Engineer: What surface does this 78-residue minibinder cover?

Analyst: A patch of helices, strands and loops on a PTS EIIA type-2 domain-containing protein from Bacillota. All structures and outcomes here are computed, not measured.

Engineer: The target sequence is: MGFQFIPQLIETDVCVKDKEEVIRHLADKLKAHGCSDAAYADKVLLREQEYPTGLRTKCAAIAIPHAFDPAISGNHVALAILQHPIRFCNMEDTDSEIDVDMVFLMAISSAHEQLEMLQTIMRMLGDDTLFIRLVRLHDADEVCRQLNAFIEGQKS

The starting binder is: MTEEEIEEKREEISNLLSYLAVKSANSVKNASKDPEFIKIAKKLLLSFVLDAFDEDWYLLSKEEVEEIFEKKFDEAVQ

Structure prediction before any mutation:
């Protein structure tokens, strides 16, 4: 069985001023759900400075902040769909910035589970329409349902 | 750890990294044939791989991890 999203870690219409606010907001959701400890946000912010994760696809601009933290249990993603885009540094060119519409805060526990999460992310990034559909949604349960339906459809 | 044990651990990590690179390359090929997508996907996957080796990377440098991953990924994508 592979990775699945859960609605408790998804939020739509998120209004924040910058990448620090959204990362801390999502890390608080991970902590409240028992997925991480209080140190995770700081580790992610430090890693994002060193290795930016802003990414522009043909259909969306996203960020995938993450860090290794041995206190992480399981493989989880906290997702914010932003009401207004915010700036992340560009993964492809660290001297430039991208206005991202969605932030996926990853909580990665092991190399094997990390591979499953990465494979899921790669299949999502390869789809031409998924992120276009997601940015138009205003209901976390519906976002979760569409993401998990996509994952299940890829298995067949 | 003895020097022999360190080298055995380094080889285990290198083999795991090679496995991840090949598996990732196959997943990327299955998702799209677009060269620009493959380039972006490689960079994203490498970012996650660097994160996964954080606790063990005293045994491999970031440069070694990058070199092994990119070489094996590129070989497998072809």
């Amino acid at each position: 069985m592979g990775f699945q999203f859960i609605p408790q870690l998804i939020e739509t219409d998120v209004c924040v001023k910058d990448k620090e606010e959204v990362i801390r907001h999502l890390a608080d959701k991970l902590k409240a759900h028992g997925c991480s400890d209080a140190a995770y946000a700081d580790k992610v912010l430090l890693r994002e400075q060193e290795y930016p994760t802003g990414l522009r696809t043909k259909c969306a601009a996203i960020a995938i902040p993450h860090a290794f933290d041995p206190a992480i249990s399981g493989n989880h993603v906290a997702l914010a769909i932003l009401q207004h885009p915010i700036r992340f540094c560009n993964m492809e060119d660290t001297d430039s910035e991208i206005d991202v519409d969605m932030v996926f805060l990853m909580a990665i526990s092991s190399a094997h589970e990390q591979l499953e999460m990465l494979q899921t992310i790669m299949r999502m990034l390869g789809d031409d329409t998924l992120f276009i559909r997601l940015v138009r949604l205003h209901d976390a349960d519906e976002v979760c349902r569409q993401l998990n339906a996509f994952i299940e459809g890829q298995k067949s | 750890m003895t020097e022999e044990e360190i080298e055995e651990k380094r080889e285990e990590i290198s083999n795991l990294l090679s496995y991840l690179a090949v598996k990732s390359a196959n997943s990327v090929k299955n998702a799209s044939k677009d060269p620009e997508f493959i380039k972006i996907a490689k960079k994203l996957l490498l970012s996650f791989v660097l994160d996964a080796f954080d606790e063990d990377w005293y045994l491999l440098s970031k440069e070694e991890v990058e070199e092994i991953f990119e070489k094996k990924f590129d070989e497998a994508v072809q």

I'll give binder residues by position, and target residues by letter and number. The first step is L to K at position 20, in helix 1. The start, our reference until something beats it, has no reliable placement and so no contacts to read. Is the variant a stronger predicted binder?

Analyst: No, equivalent. It still lacks a dependable pose, so the start stays.

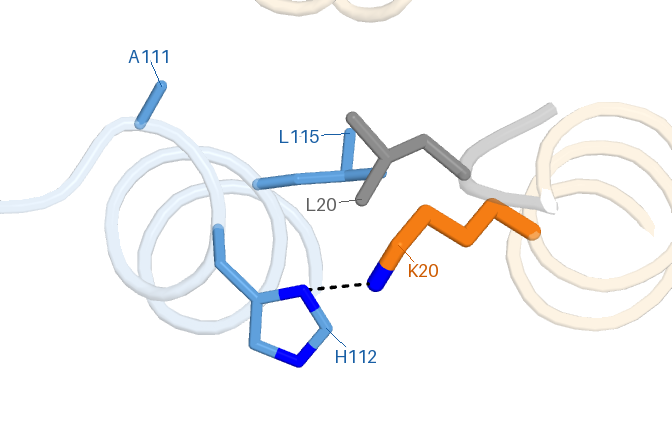
L to K at position 20 near A111, H112 and L115, with the old side chain gray, the new orange and target residues blue. Throughout, dashed lines are the polar contacts of just the one model drawn; the text follows the consensus of the predictions, so the two can differ.

Engineer: Would you expect D to A at position 51, in helix 2 of that unplaced binder, to loosen its hold?

Analyst: No, the predicted hold tightens, making this the reference. A pose emerges, with alanine against R47 and A67. A small, uncharged side chain may be easier to bury there.

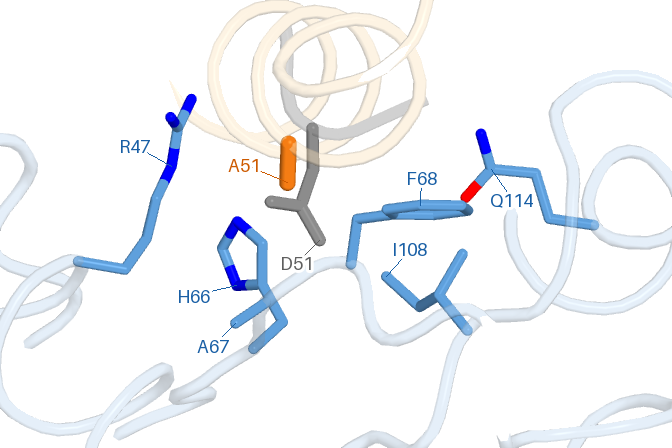
D to A at position 51, with R47, A67 and F68.

Engineer: Alanine at position 31, in helix 1, grazes M122, R123 and G126. Does A to I make a stronger binder or a weaker one?

Analyst: A stronger one in the prediction, and it is kept. Isoleucine rests on M122 and R123, probably filling space alanine leaves open.

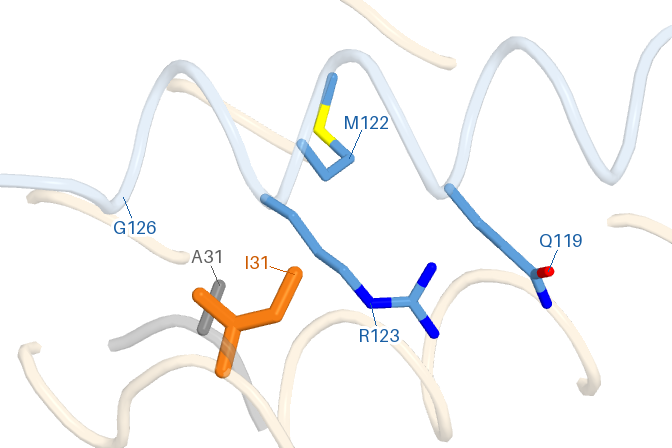
A to I at position 31, with M122, R123 and G126.

Engineer: Next come L to N at position 16, which touches A111 and H112 from helix 1, and I to M at position 40, which touches L55 and E92 from helix 2. Does the target get a stronger partner?

Analyst: Yes, a stronger predicted partner, and both carry forward. Asparagine makes no lasting contact, while methionine keeps its neighbors and adds L125. Its flexible reach may help, but neither mutation is tested alone.

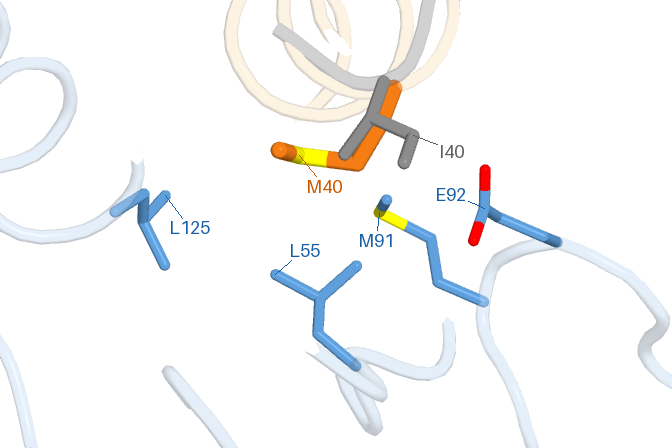
I to M at position 40, with L55, E92 and L125.

Engineer: Now take V to I at position 28, which brushes M122, plus two loop mutations: D to E at position 34, without a stable contact, and E to L at position 55, against F68. Which way do they push binding?

Analyst: Downward, as modelled, so they are dropped. Isoleucine packs against M122, glutamate forms a salt bridge with K58, and leucine stays on F68. These contacts don't explain the loss.

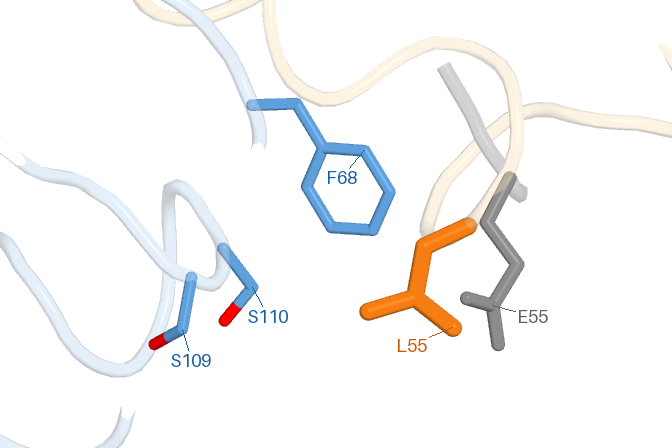
E to L at position 55, with F68, S109 and S110.

Engineer: Consider L to M at position 20, L to K at position 50 and E to N at position 55, which currently touch L115, Y51 and F68 respectively. Does the variant hold on as well?

Analyst: Yes, just as well by prediction, and the reference stands. All three keep their partners and methionine adds Q114, suggesting tolerant positions.

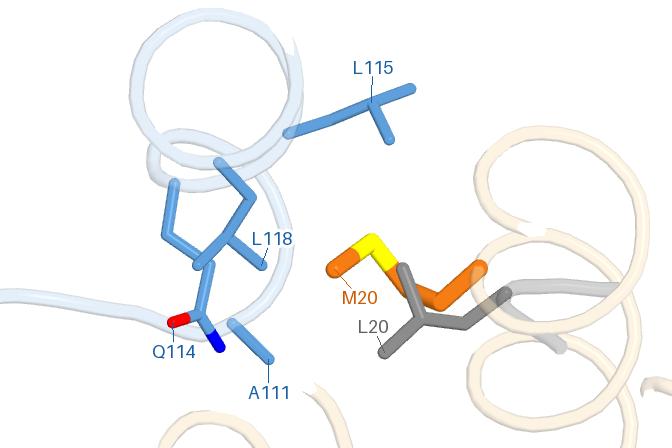
L to M at position 20, with Q114 and L115.

Engineer: This step combines L to S at position 20, on L115; A to I at position 41, grazing M122; L to K at position 44, on M91 and M122; and L to F at position 45, on L118 and M122. Is it a stronger binder?

Analyst: No, it is predicted to be far weaker and is discarded. No reliable pose remains. Burying lysine between methionines or crowding in phenylalanine could be responsible, though the four effects can't be separated.

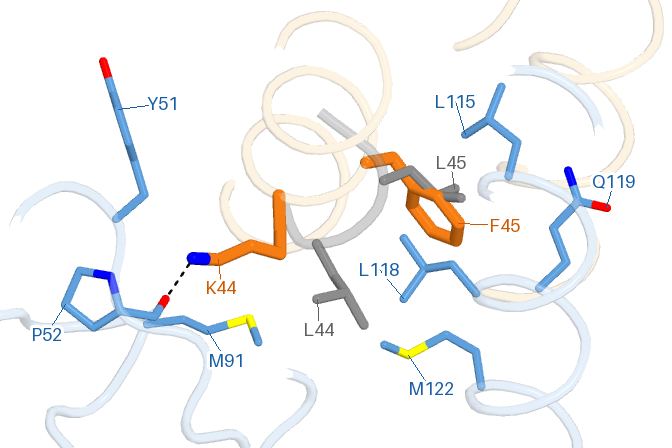
L to K at position 44 and L to F at position 45, with M91, L118 and M122.

Engineer: Would you expect M to F at position 40, where methionine meets L55, E92 and L125, to loosen the hold?

Analyst: Yes, the computed hold loosens greatly, so methionine stays. Phenylalanine keeps L55 and L125 but loses E92, and position 37 shifts from L125 to M122. The rigid ring may fit poorly where a flexible chain adapts.

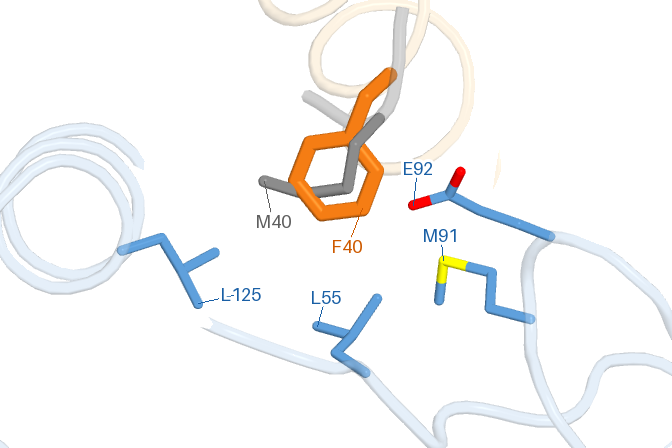
M to F at position 40, with L55, E92 and L125.

Engineer: Serine at position 27, in helix 1, lies against Q119. Which describes S to T, stronger or weaker?

Analyst: Stronger in the prediction, giving a new reference. Threonine hydrogen-bonds to Q119 and also touches R123, while position 28 gains M122 and position 31 gains G126. The extra methyl plausibly seats this stretch more snugly.

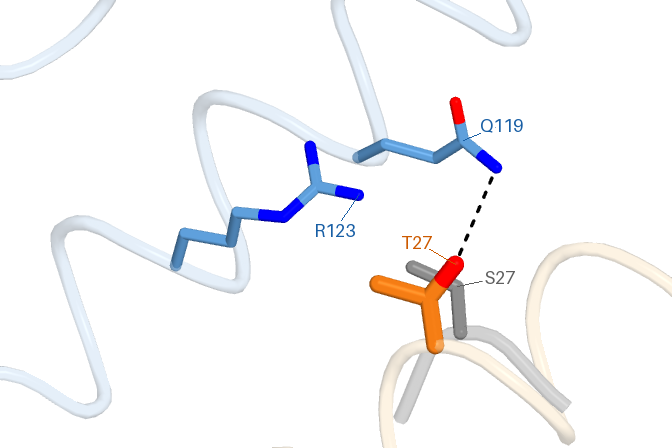
S to T at position 27, with Q119 and R123.

Engineer: Does L to I at position 20, where leucine contacts L115, give the target a stronger partner?

Analyst: No, an equivalent one as computed, so leucine remains. Isoleucine exchanges L115 for A111, apparently an even trade.

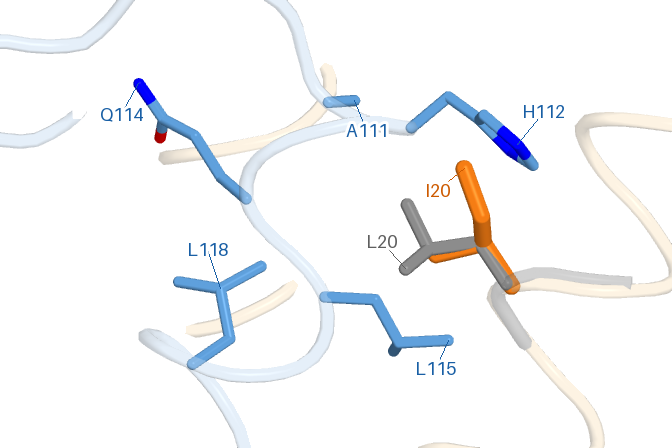
L to I at position 20, with A111 and L115.

Engineer: Alanine at position 51 now sits against R47. In which direction does A to D push binding?

Analyst: Predicted binding goes down, and alanine stays. Aspartate forms a salt bridge with R47 and touches A67 and F68, but stripping water from its charge may cost more than that repays. This agrees with the earlier step here.

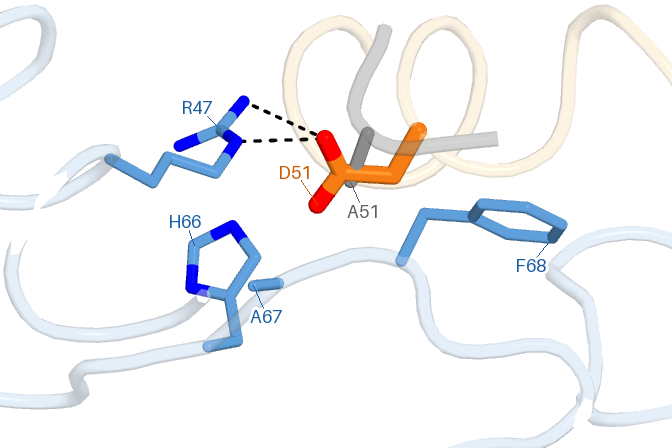
A to D at position 51, with R47, A67 and F68.

Engineer: Next is I to V at position 31, on M122, R123 and G126, with S to E at position 47, which hydrogen-bonds to H66 and has a backbone bond with R47. Add F to Y at position 48, nestled among I64, H66, M106, I108 and L118, and L to V at position 50, on Y51. Does it hold on as well?

Analyst: No, far less well in the model, and none is kept. Position 31 loses M122, position 47 its hydrogen bonds, and position 50 loses Y51. Tyrosine bonds to H66 and the I64 backbone, yet burying its hydroxyl may be costly. No single culprit is isolated.

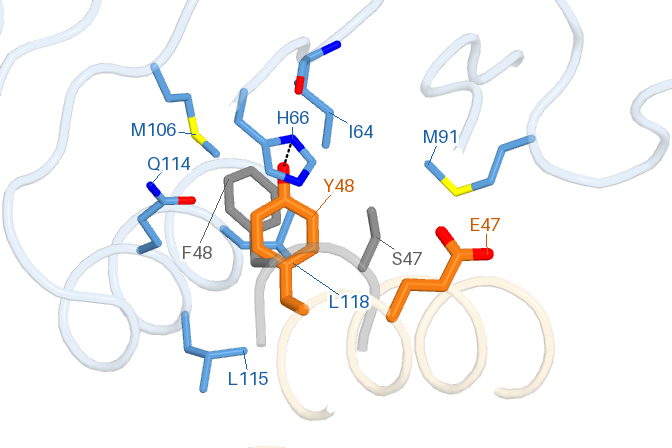
F to Y at position 48 and S to E at position 47, with I64, H66 and M91.

Engineer: Pair A to G at position 21, which has no steady partner, with F to I at position 48, in that largely nonpolar pocket. Is this stronger than the reference?

Analyst: No, it is predicted to be equivalent and isn't adopted. Glycine makes no lasting contact either. Isoleucine loses I64 but retains the other four neighbors, which seems sufficient.

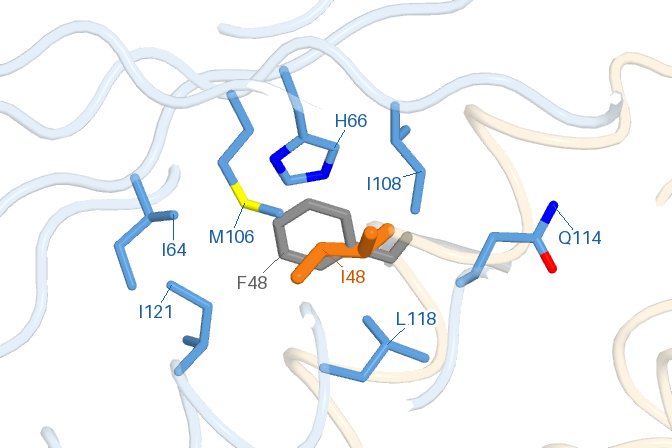
F to I at position 48, with I64, H66, M106 and L118.

Engineer: In helix 2, take S to Y at position 47, bonded to R47 and H66; A to M at position 52, skimming F68; and D to E at position 54, salt-bridged to R47. Would you expect a looser hold?

Analyst: No, the modelled hold tightens, and all three join the reference. Tyrosine lies against Y51 and M91, with backbone hydrogen bonds to R47 and H66. Methionine reaches I108, Q114 and L118, and glutamate trades the salt bridge for F68. More buried surface is the likely benefit, credited to the group.

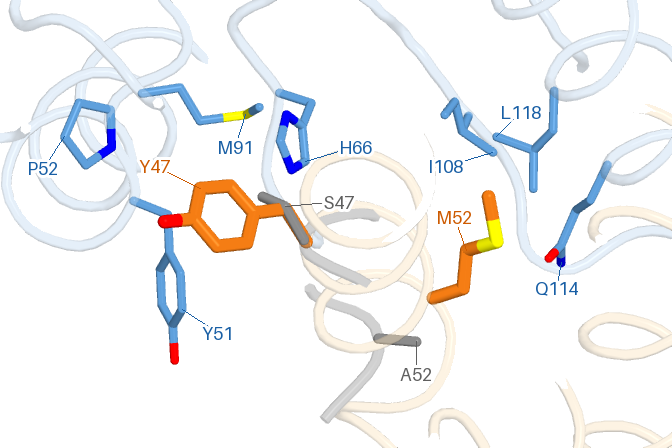
S to Y at position 47 and A to M at position 52, with Y51, M91, I108 and L118.

Engineer: Phenylalanine at position 48 now touches I64, H66, I108 and L118. Is F to I alone stronger or weaker?

Analyst: Neither; predicted binding is equivalent, so the reference stands. Isoleucine contacts H66, M106 and L118, suggesting that the pocket doesn't require a ring.

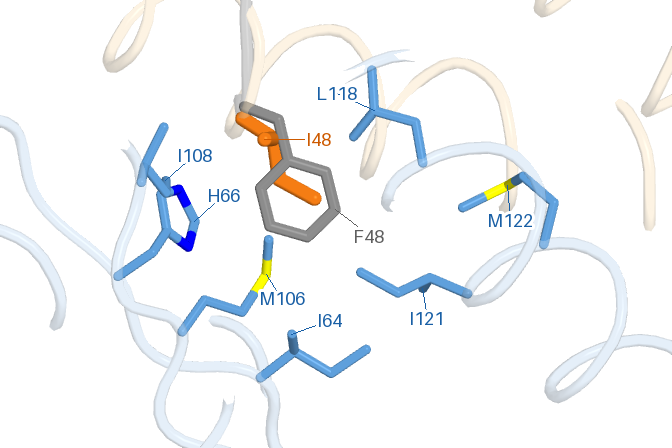
F to I at position 48, with H66, M106 and L118.

Engineer: Combine that same mutation with K to E at position 23, on L115; S to L at position 24, just reaching L115; and E to G at position 55, on F68. Does the target get a stronger partner?

Analyst: Yes, by prediction, and all four carry forward. Leucine covers L115 and L118, glutamate keeps L115, isoleucine again meets H66, M106 and L118, and glycine only brushes F68. Since isoleucine alone is neutral, leucine's added packing is a plausible contributor, though it isn't isolated.

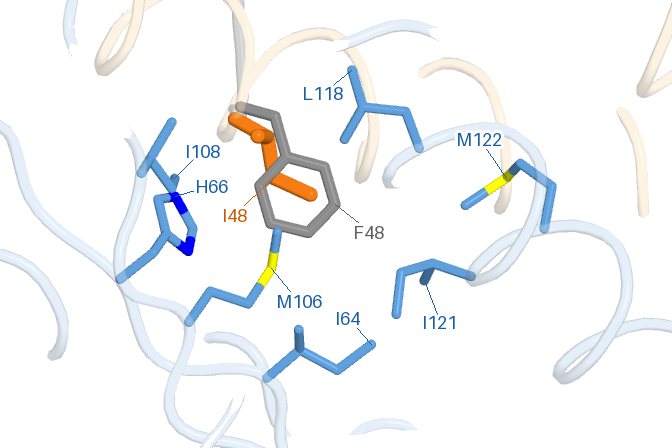
F to I at position 48, with H66, M106, I108 and L118.

Engineer: Lysine at position 62, in helix 3, hydrogen-bonds to Y51. Which way does K to F push binding?

Analyst: Nowhere; predicted binding stays put, and lysine remains. Phenylalanine scarcely reaches Y51 and position 50 loses it, so the hydrogen bond appears dispensable.

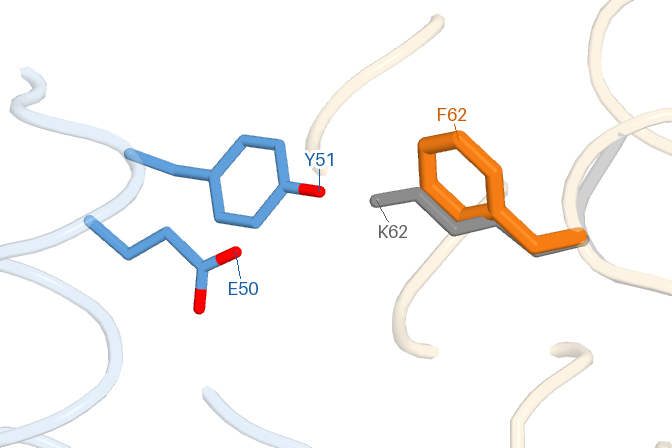
K to F at position 62, with E50 and Y51.

Engineer: Which design is best overall?

Analyst: The reference that introduces leucine at position 24. Its predicted interface is confident and far better than the start's. Its sequence is: MTEEEIEEKREEISNNLSYLAVELANTVKNISKDPEFIKMAKKLLLYIVLAMFEGDWYLLSKEEVEEIFEKKFDEAVQ

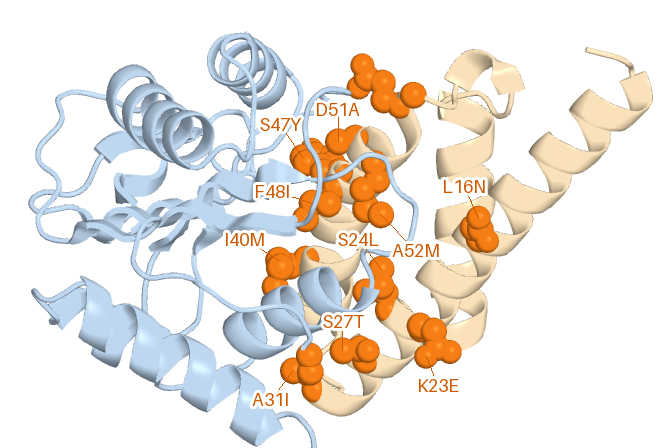
The final complex, with the target pale blue, the binder pale orange and side chains that differ from the start as orange spheres.

Engineer: What does this target want from a binder?

Analyst: The predictions favor two helices presenting a mostly nonpolar face. On helix 2, that means flexible methionine at position 40, leucines at positions 44 and 45 against M122, phenylalanine or isoleucine at position 48, and small, neutral alanine at position 51. Tyrosine at position 47 and methionine at position 52 extend that face, though their support comes from a combined step.

On helix 1, they favor threonine at position 27 by Q119, isoleucine at position 31 over M122 and R123, and possibly leucine at position 24. Positions 20 and 62 allow some variation.

They disfavor phenylalanine at position 40, aspartate at position 51 despite its salt bridge, and, less certainly, charged or polar groups buried at positions 44 and 48.